# Shaping a minibinder against replication factor A protein 3

A phenylalanine ends the chain of replication factor A protein 3 from Gymnopilus dilepis, and its aromatic ring is the landmark of the site explored here. The binder is a 69-residue miniprotein with three helices. All structures and binding effects described below come from computation and have not been measured in experiments.

Target sequence: MSQVQSLEKSTRVNASMLPLFKGKMVRLTGKVVQVDKENGVFIVEASDGGQVAVLDNKNVTVKDPIVEVIGKVIEDNCISMATCVNMGCDLDLKLVNDVVNLIHDPRFFGKIF

Starting binder: QKEFKKLDFKDPKFREIIRELAKEFDKRFKKYAKGSKSKKKTREKIISAFRSLLREPDEKEFFEFILKQ

Backbone model:
Amino acid sequence: MSQVQSLEKSTRVNASMLPLFKGKMVRLTGKVVQVDKENGVFIVEASDGGQVAVLDNKNVTVKDPIVEVIGKVIEDNCISMATCVNMGCDLDLKLVNDVVNLIHDPRFFGKIF
Amino acid sequence: QKEFKKLDFKDPKFREIIRELAKEFDKRFKKYAKGSKSKKKTREKIISAFRSLLREPDEKEFFEFILKQ
């Protein structure tokens, strides 16, 4: 099963954290700001404001302004997408970023997260 | 393969970490409520954001446990 993610950890991150997760599965929530379906790429503005390129070789239809991208980090600002989850239009990305930063607090990260 | 997000709500060490996280949740989001006419509405908005983001079954269970603290 090529898309089995239940046994592999995928960490919720923002754009600034991507360099630390090269080669790892991550979950990144953000606002879609540009779509290039012909080249299979779209750009997401992450919860910290950083722009992230998403490689979409499955040509998934992006319906919502806000999405969660689940995929492997292949460069400092680039994710190879495995799945894209539509998250509506009302999610407050500042609050999302607070959640992400809390998850990465050393007191909690690697213990409960 | 190891289970990375297993939650043991009966473990005293885990419960202590959760209490610390609940305190940080409260502290960090008090600044967001500063200047707001409704702290209840602000809290509900923050809780809604967490629930929208934390969609996995174990994440949901974990967050609901934190809200009880």

Initially, binder helix 1 runs along target Leu102, Phe108, Ile112 and the terminal Phe113. Helix 2 covers target Leu95 and Val99, while the following loop and helix 3 approach target Arg12 and Arg27. Each round mutates the reference, the best design so far, and is judged against it. Mutated residues always belong to the binder.

## Round 1

Tyr32 to Leu, Ile46 to Val and Glu59 to Asp are together expected to reduce affinity, so the reference stays. Positions 32 (helix 1) and 46 (helix 2) still touch target Leu95, with smaller side chains. In helix 3, Asp59 loses the salt bridge to target Arg12. No single mutation can be blamed.

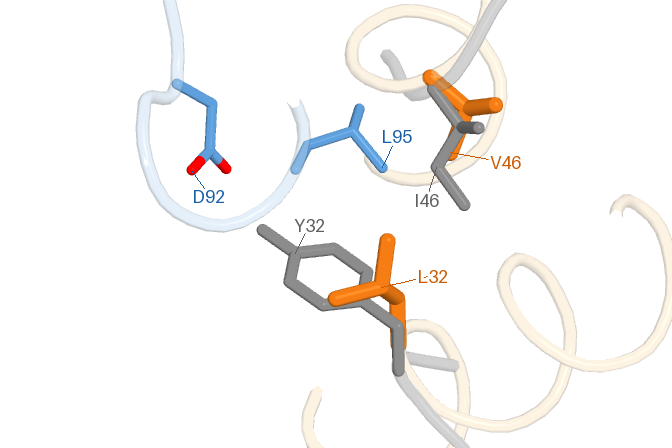
Tyr32 to Leu and Ile46 to Val beside target Asp92 and Leu95, with old side chains gray, new ones orange and target residues blue. In every panel, a dashed line is a polar contact in that particular model; a bond that most other predictions lack is treated as absent in the text.

## Round 2

Glu20 to Arg, in helix 1, is predicted to be damaging and is dropped. The glutamate rests against target Phe108, whereas the variant has no reliable bound structure. Repulsion from nearby target Arg107 is a possible cause.

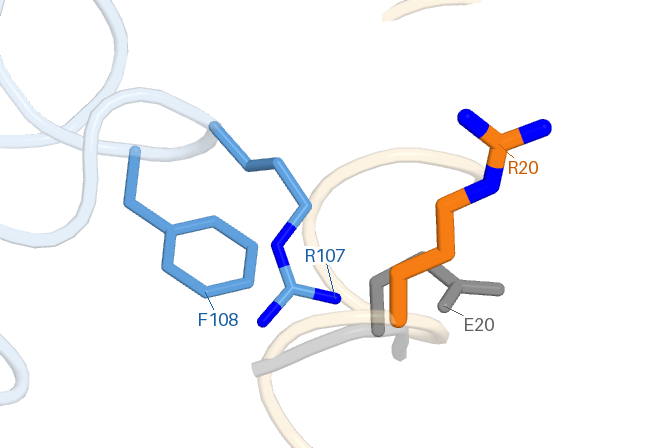
Glu20 to Arg near target Arg107 and Phe108.

## Round 3

With Glu3 to Tyr, Phe4 to Tyr, Tyr32 to Arg and Ser52 to Lys, predicted affinity increases, giving a new reference. In the N-terminal loop, previously almost unengaged, Tyr3 packs and hydrogen bonds with target Arg27, and Tyr4 meets target Phe113. Arg32 retains contact with target Leu95, hydrogen bonds to the target's Lys94 backbone and pairs with its Asp98. In helix 2, Lys52 reaches further than serine, hydrogen bonding to the backbone of target Met87. Any of these could contribute.

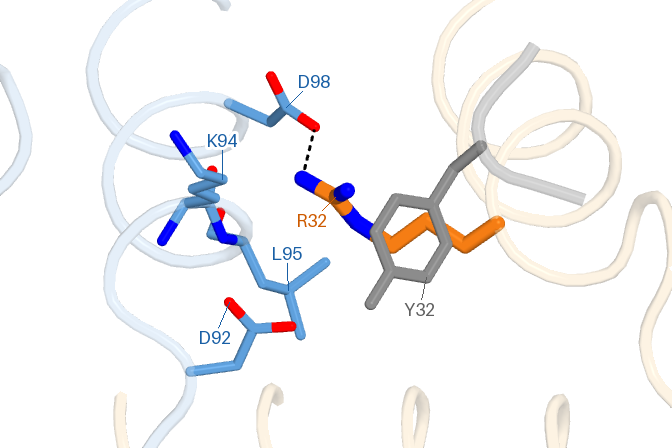
Tyr32 to Arg among target Asp92, Lys94, Leu95 and Asp98.

## Round 4

Phe62 to Leu, in helix 3, is expected to enhance affinity and is carried forward. Both side chains contact target Ile112 and Phe113, so the partners do not explain the gain. Perhaps the smaller leucine fits this hydrophobic patch more comfortably.

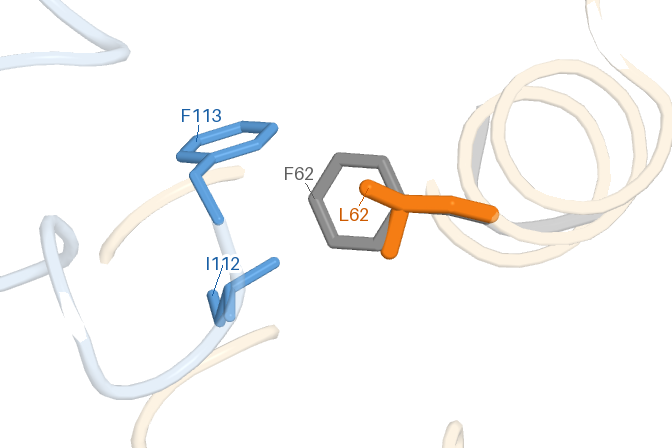
Phe62 to Leu against target Ile112 and Phe113.

## Round 5

Arg55 to Lys, in the loop after helix 2, is predicted to be tolerated, without displacing the reference. Either residue pairs with target Glu68 while lying near the like charges of target Arg12 and Arg27. Packing shifts from target Val85 to Met87, apparently an even trade.

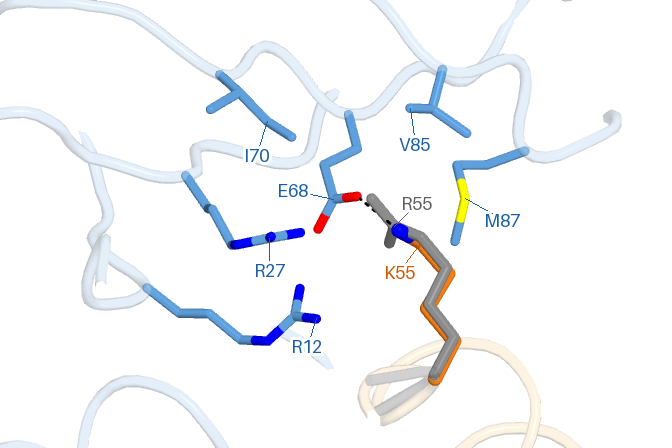
Arg55 to Lys with target Arg12, Arg27, Glu68, Ile70, Val85 and Met87.

## Round 6

Ile46 to Val and Leu53 to Ile, both in helix 2, improve the modelled interface and are kept. Val46 stays on target Leu95. Ile53 preserves the backbone hydrogen bond to target Arg12 and the packing on target Val96 and Val99, and adds target Leu91 and Leu95. Its branching may suit this hydrophobic surface, although it is not tested alone.

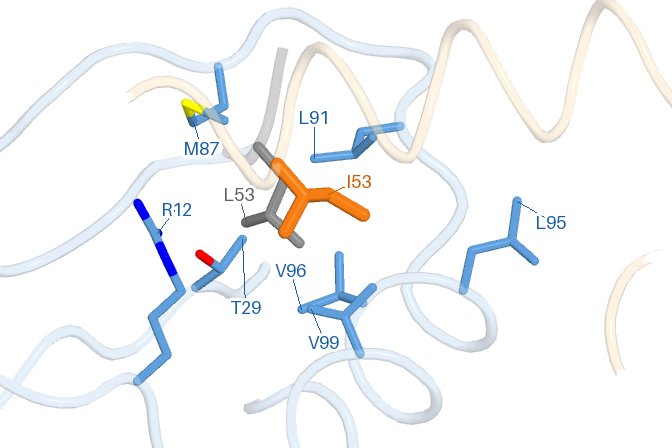
Leu53 to Ile amid target Arg12, Met87, Leu91, Leu95, Val96 and Val99.

## Round 7

Glu20 to Asp, Leu21 to Ala, Arg28 to Glu and Arg32 to Asp, all in helix 1, are predicted to be severely damaging and are discarded. No dependable binding arrangement emerges. In the reference, Leu21 spans target Leu102, Phe108, Ile112 and Phe113, which alanine is probably too small to do. Both arginines lie against target Asp98, so their charge reversal may add to the cost.

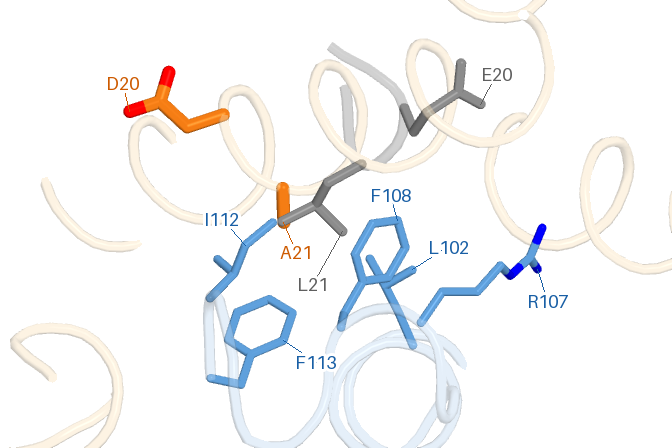
Leu21 to Ala and Glu20 to Asp near target Leu102, Arg107, Phe108, Ile112 and Phe113.

## Round 8

After Phe25 to Leu, in helix 1, predicted affinity decreases, and the phenylalanine stays. Leucine still touches target Leu102, but binder Leu21 loses that partner and binder Ile53 leaves target Leu95. The larger ring may help position the surrounding side chains.

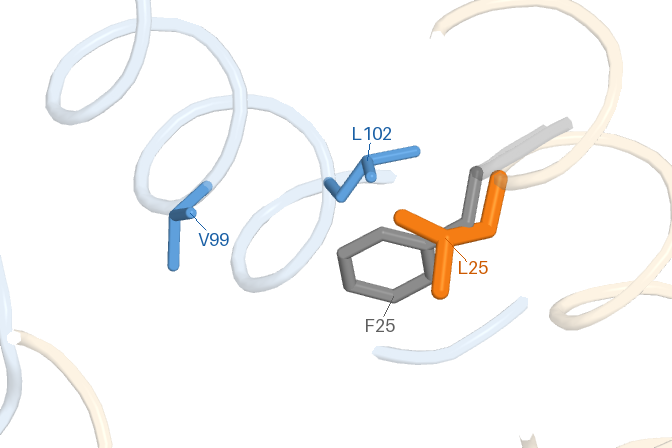
Phe25 to Leu beside target Val99 and Leu102.

## Round 9

Tyr3 to Glu, Lys5 to Ser, Glu56 to Leu and Glu59 to Arg are expected to reduce affinity sharply, and none is kept. Position 3 releases target Lys9 and Arg27, while position 5 remains unengaged. Glu56, in the loop after helix 2, and Glu59 had paired with target Arg27 and Arg12 respectively. Both salt bridges vanish, plausibly leaving this basic patch poorly complemented.

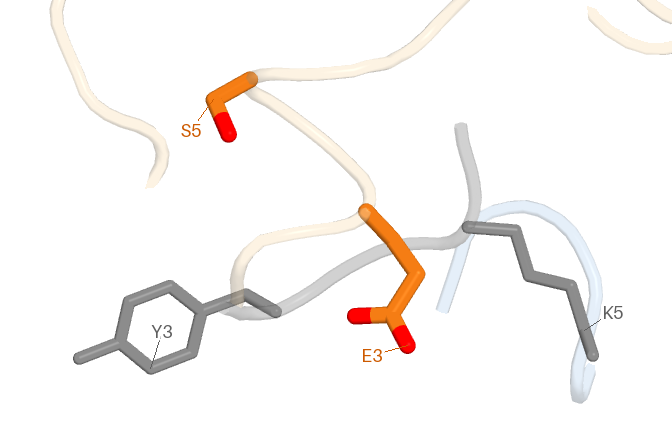
Tyr3 to Glu and Lys5 to Ser, with the old binder overlaid on the new pose and no target residue close enough to draw.

## Round 10

Under Lys52 to Phe, Glu56 to Lys and Glu59 to Asp, the modelled interface deteriorates greatly, so the reference holds. Phe52 touches target Met87 and Leu91 but cannot supply lysine's hydrogen bond. Asp59 keeps its bridge to target Arg12. Lys56 replaces attraction to target Arg27 with a positive charge near both arginines, a likely liability.

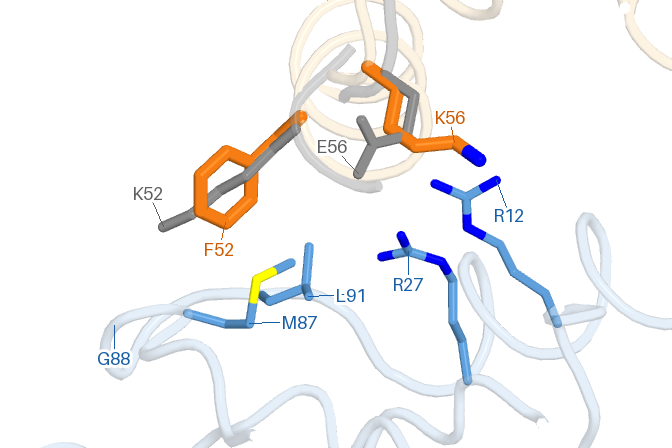
Glu56 to Lys and Lys52 to Phe with target Arg12, Arg27, Met87, Gly88 and Leu91.

## Round 11

Tyr3 to Asn, Phe14 to Met and Phe50 to Met leave predicted affinity about level and are not adopted. Asn3 gives up target Arg27, and Met14, in helix 1, only grazes target Ile112, where the ring had packed. In helix 2, Met50 preserves contact with target Leu95 and Val99. None of these rings seems indispensable, though new contacts, such as binder Leu7 with target Ile112, may compensate.

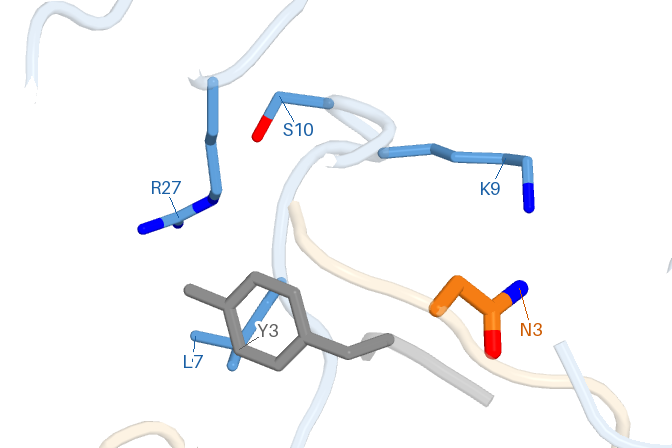
Tyr3 to Asn near target Leu7, Lys9, Ser10 and Arg27.

## Round 12

Glu59 to Asp alone is predicted to be tolerated, and the reference is unchanged. The shorter acid still pairs with target Arg12, suggesting that either length works here. This also points to the other mutations as the source of the loss in round 10.

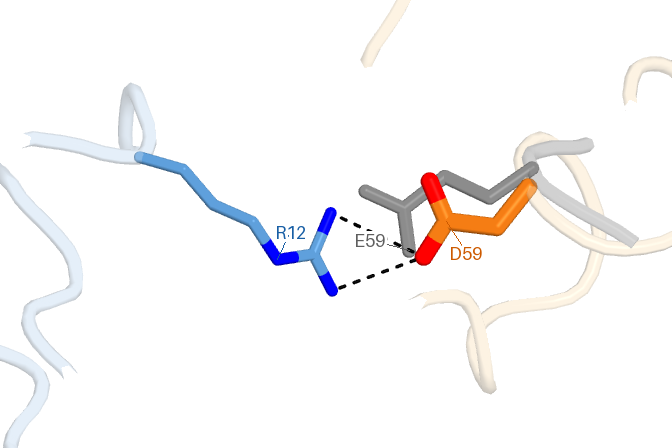
Glu59 to Asp facing target Arg12.

## Round 13

Predicted affinity decreases steeply with Glu20 to Ile, Glu24 to Asp and Ala49 to Met, which are set aside. Ile20 stays on target Phe108, and Met49, in helix 2, packs against target Leu91 and Leu95, which alanine only brushes. In helix 1, Asp24 keeps the bridge to target Arg107 but loses packing on that residue and on target Leu102 and Phe108. Glutamate's extra length may therefore matter.

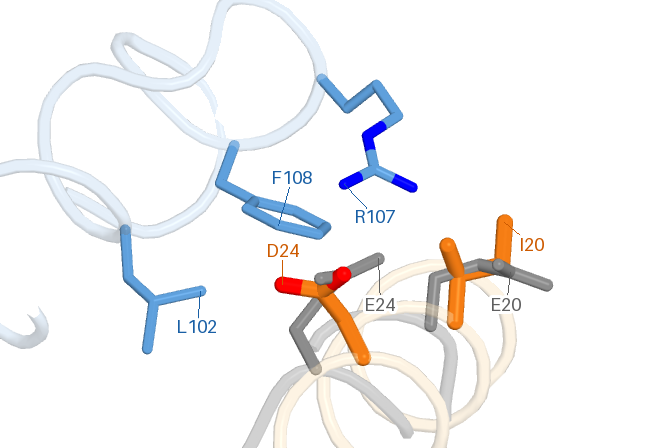
Glu24 to Asp and Glu20 to Ile near target Leu102, Arg107 and Phe108.

## Round 14

Lys5 to Arg with Glu20 to Phe has little effect on predicted affinity, so neither is retained. Unlike the unengaged lysine, Arg5 hydrogen bonds to the target's Gly110 backbone and packs on its Lys111 and Ile112. Phe20 maintains contact with target Phe108. Extra contacts need not bring a net gain.

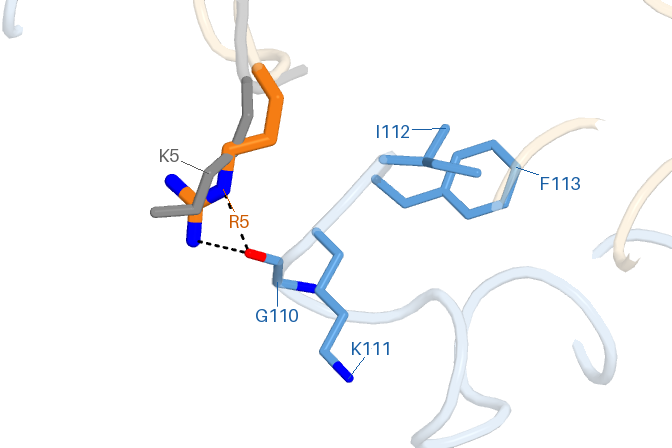
Lys5 to Arg along target Gly110, Lys111, Ile112 and Phe113.

## Round 15

Leu7 to Phe, Ala49 to Leu, Arg55 to Lys and Leu62 to Lys are expected to reduce affinity greatly and are dropped. Phe7, in the N-terminal loop, loses a faint contact with target Ile112, Leu49 packs on target Leu95, and Lys55 behaves as in round 5. Lys62 hydrogen bonds to the target's Ile112 backbone but leaves its Phe113, as does binder Tyr4. Placing a charge on this hydrophobic patch is a plausible cost.

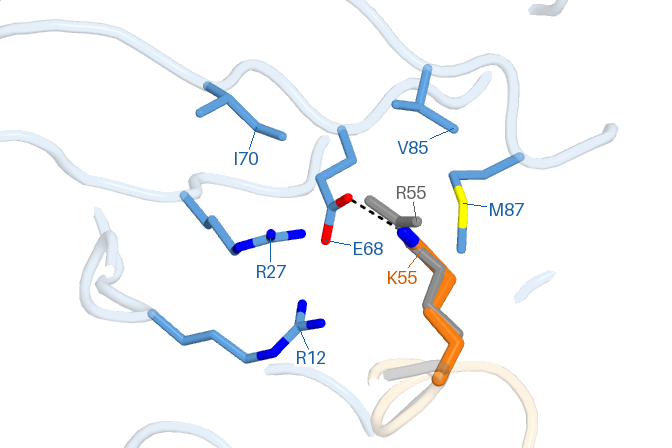
Arg55 to Lys among target Arg12, Arg27, Glu68, Ile70, Val85 and Met87.

## Round 16

With Lys5 to Val, Glu24 to Thr and Leu62 to Met, the modelled interface deteriorates, and the reference stands. Val5 gains target Ile112 and Phe113, while Met62 keeps only the latter. Thr24 still packs on target Leu102 and Phe108 but trades the salt bridge to target Arg107 for a hydrogen bond. Binder Glu20 takes over that bridge, so the cause is unclear.

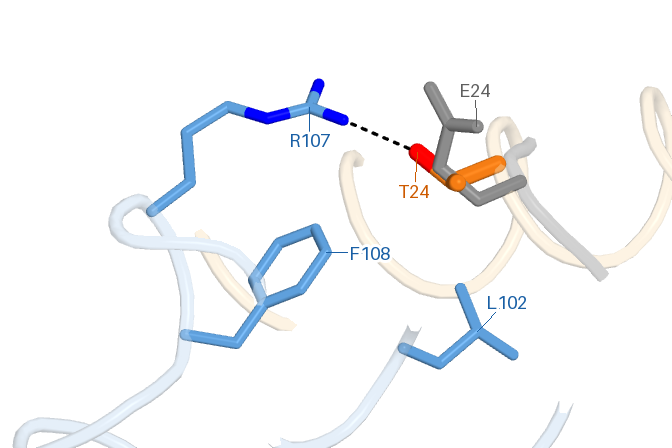
Glu24 to Thr beside target Leu102, Arg107 and Phe108.

## Round 17

Lys5 to Pro, Ile18 to Thr and Arg32 to Glu are predicted to be advantageous and form the new reference. Pro5 has no lasting target contact, and Thr18, in helix 1, loosens its hold on target Ile112. Glu32 stays on target Leu95 but exchanges a salt bridge for like charges near target Asp92 and Asp98. These contacts do not explain the gain. Proline may organize the loop, where binder Tyr3 now packs on target Lys9 and binder Lys6 hydrogen bonds to the target's Gly110 backbone.

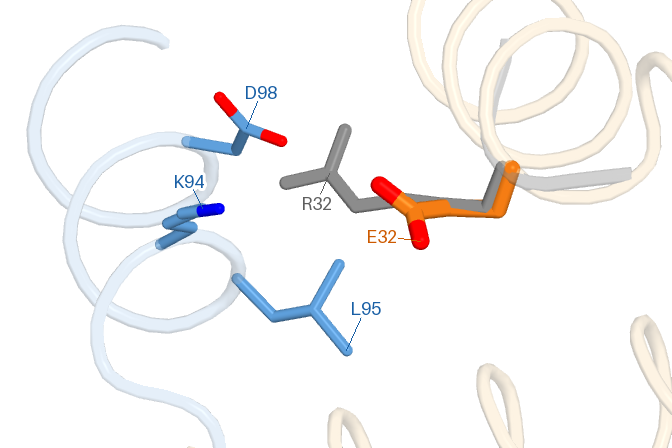
Arg32 to Glu near target Lys94, Leu95 and Asp98.

## Round 18

Ile17 to Glu, Phe50 to Tyr, Leu54 to Gln and Glu56 to Met are predicted to be highly damaging and are discarded. The complex cannot be modelled with confidence. In the reference, Ile17 in helix 1 covers target Phe108, Lys111 and Ile112, while Phe50 and the loop residue Leu54 meet target Val99. Making these positions more polar probably hurts, as may removing the acid that pairs with target Arg27.

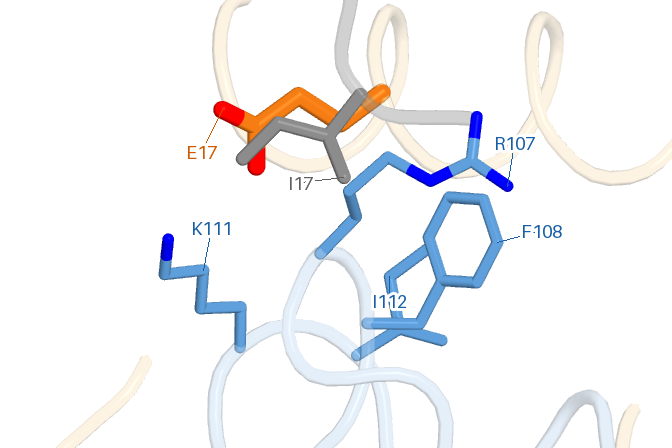
Ile17 to Glu, overlaid on the earlier design's pose, near target Arg107, Phe108, Lys111 and Ile112.

## The resulting design

The best design comes from round 17 and accumulates the changes of rounds 3, 4, 6 and 17. Its interface is modelled confidently, and its predicted affinity is far above that of the starting binder.

Final binder: QKYYPKLDFKDPKFREITRELAKEFDKRFKKEAKGSKSKKKTREKVISAFRKILREPDEKELFEFILKQ

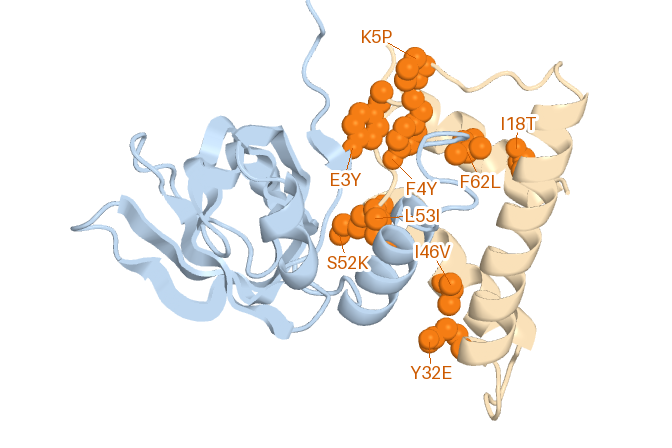
The whole final complex, with the target pale blue, the binder pale orange and side chains that differ from the start as orange spheres.

## What this target wants from a binder

The predictions favor hydrophobic coverage of two neighboring surfaces. Binder Ile17, Leu21 and Leu62 cover the target's tail from Phe108 to Phe113. Binder Phe25, Val46, Phe50, Ile53 and Leu54 cover the stretch from target Leu91 to Leu102. Single mutations give the clearest evidence, preferring leucine to phenylalanine at 62 and the reverse at 25.

Around these surfaces, the models favor glutamate at binder position 24 for target Arg107, glutamate at 56 for target Arg27 and either acid at 59 for target Arg12. Arginine or lysine at 55 can pair with target Glu68, and Lys52 offers a hydrogen bond to the target's Met87 backbone. Position 32 appears in improved designs with either charge.

The predictions argue against arginine at binder position 20. Less certainly, because these mutations come in groups, they also disfavor positive charge at 56 or 59, shorter side chains at 21 or 24, and polar replacements at 17, 50, 54 or 62.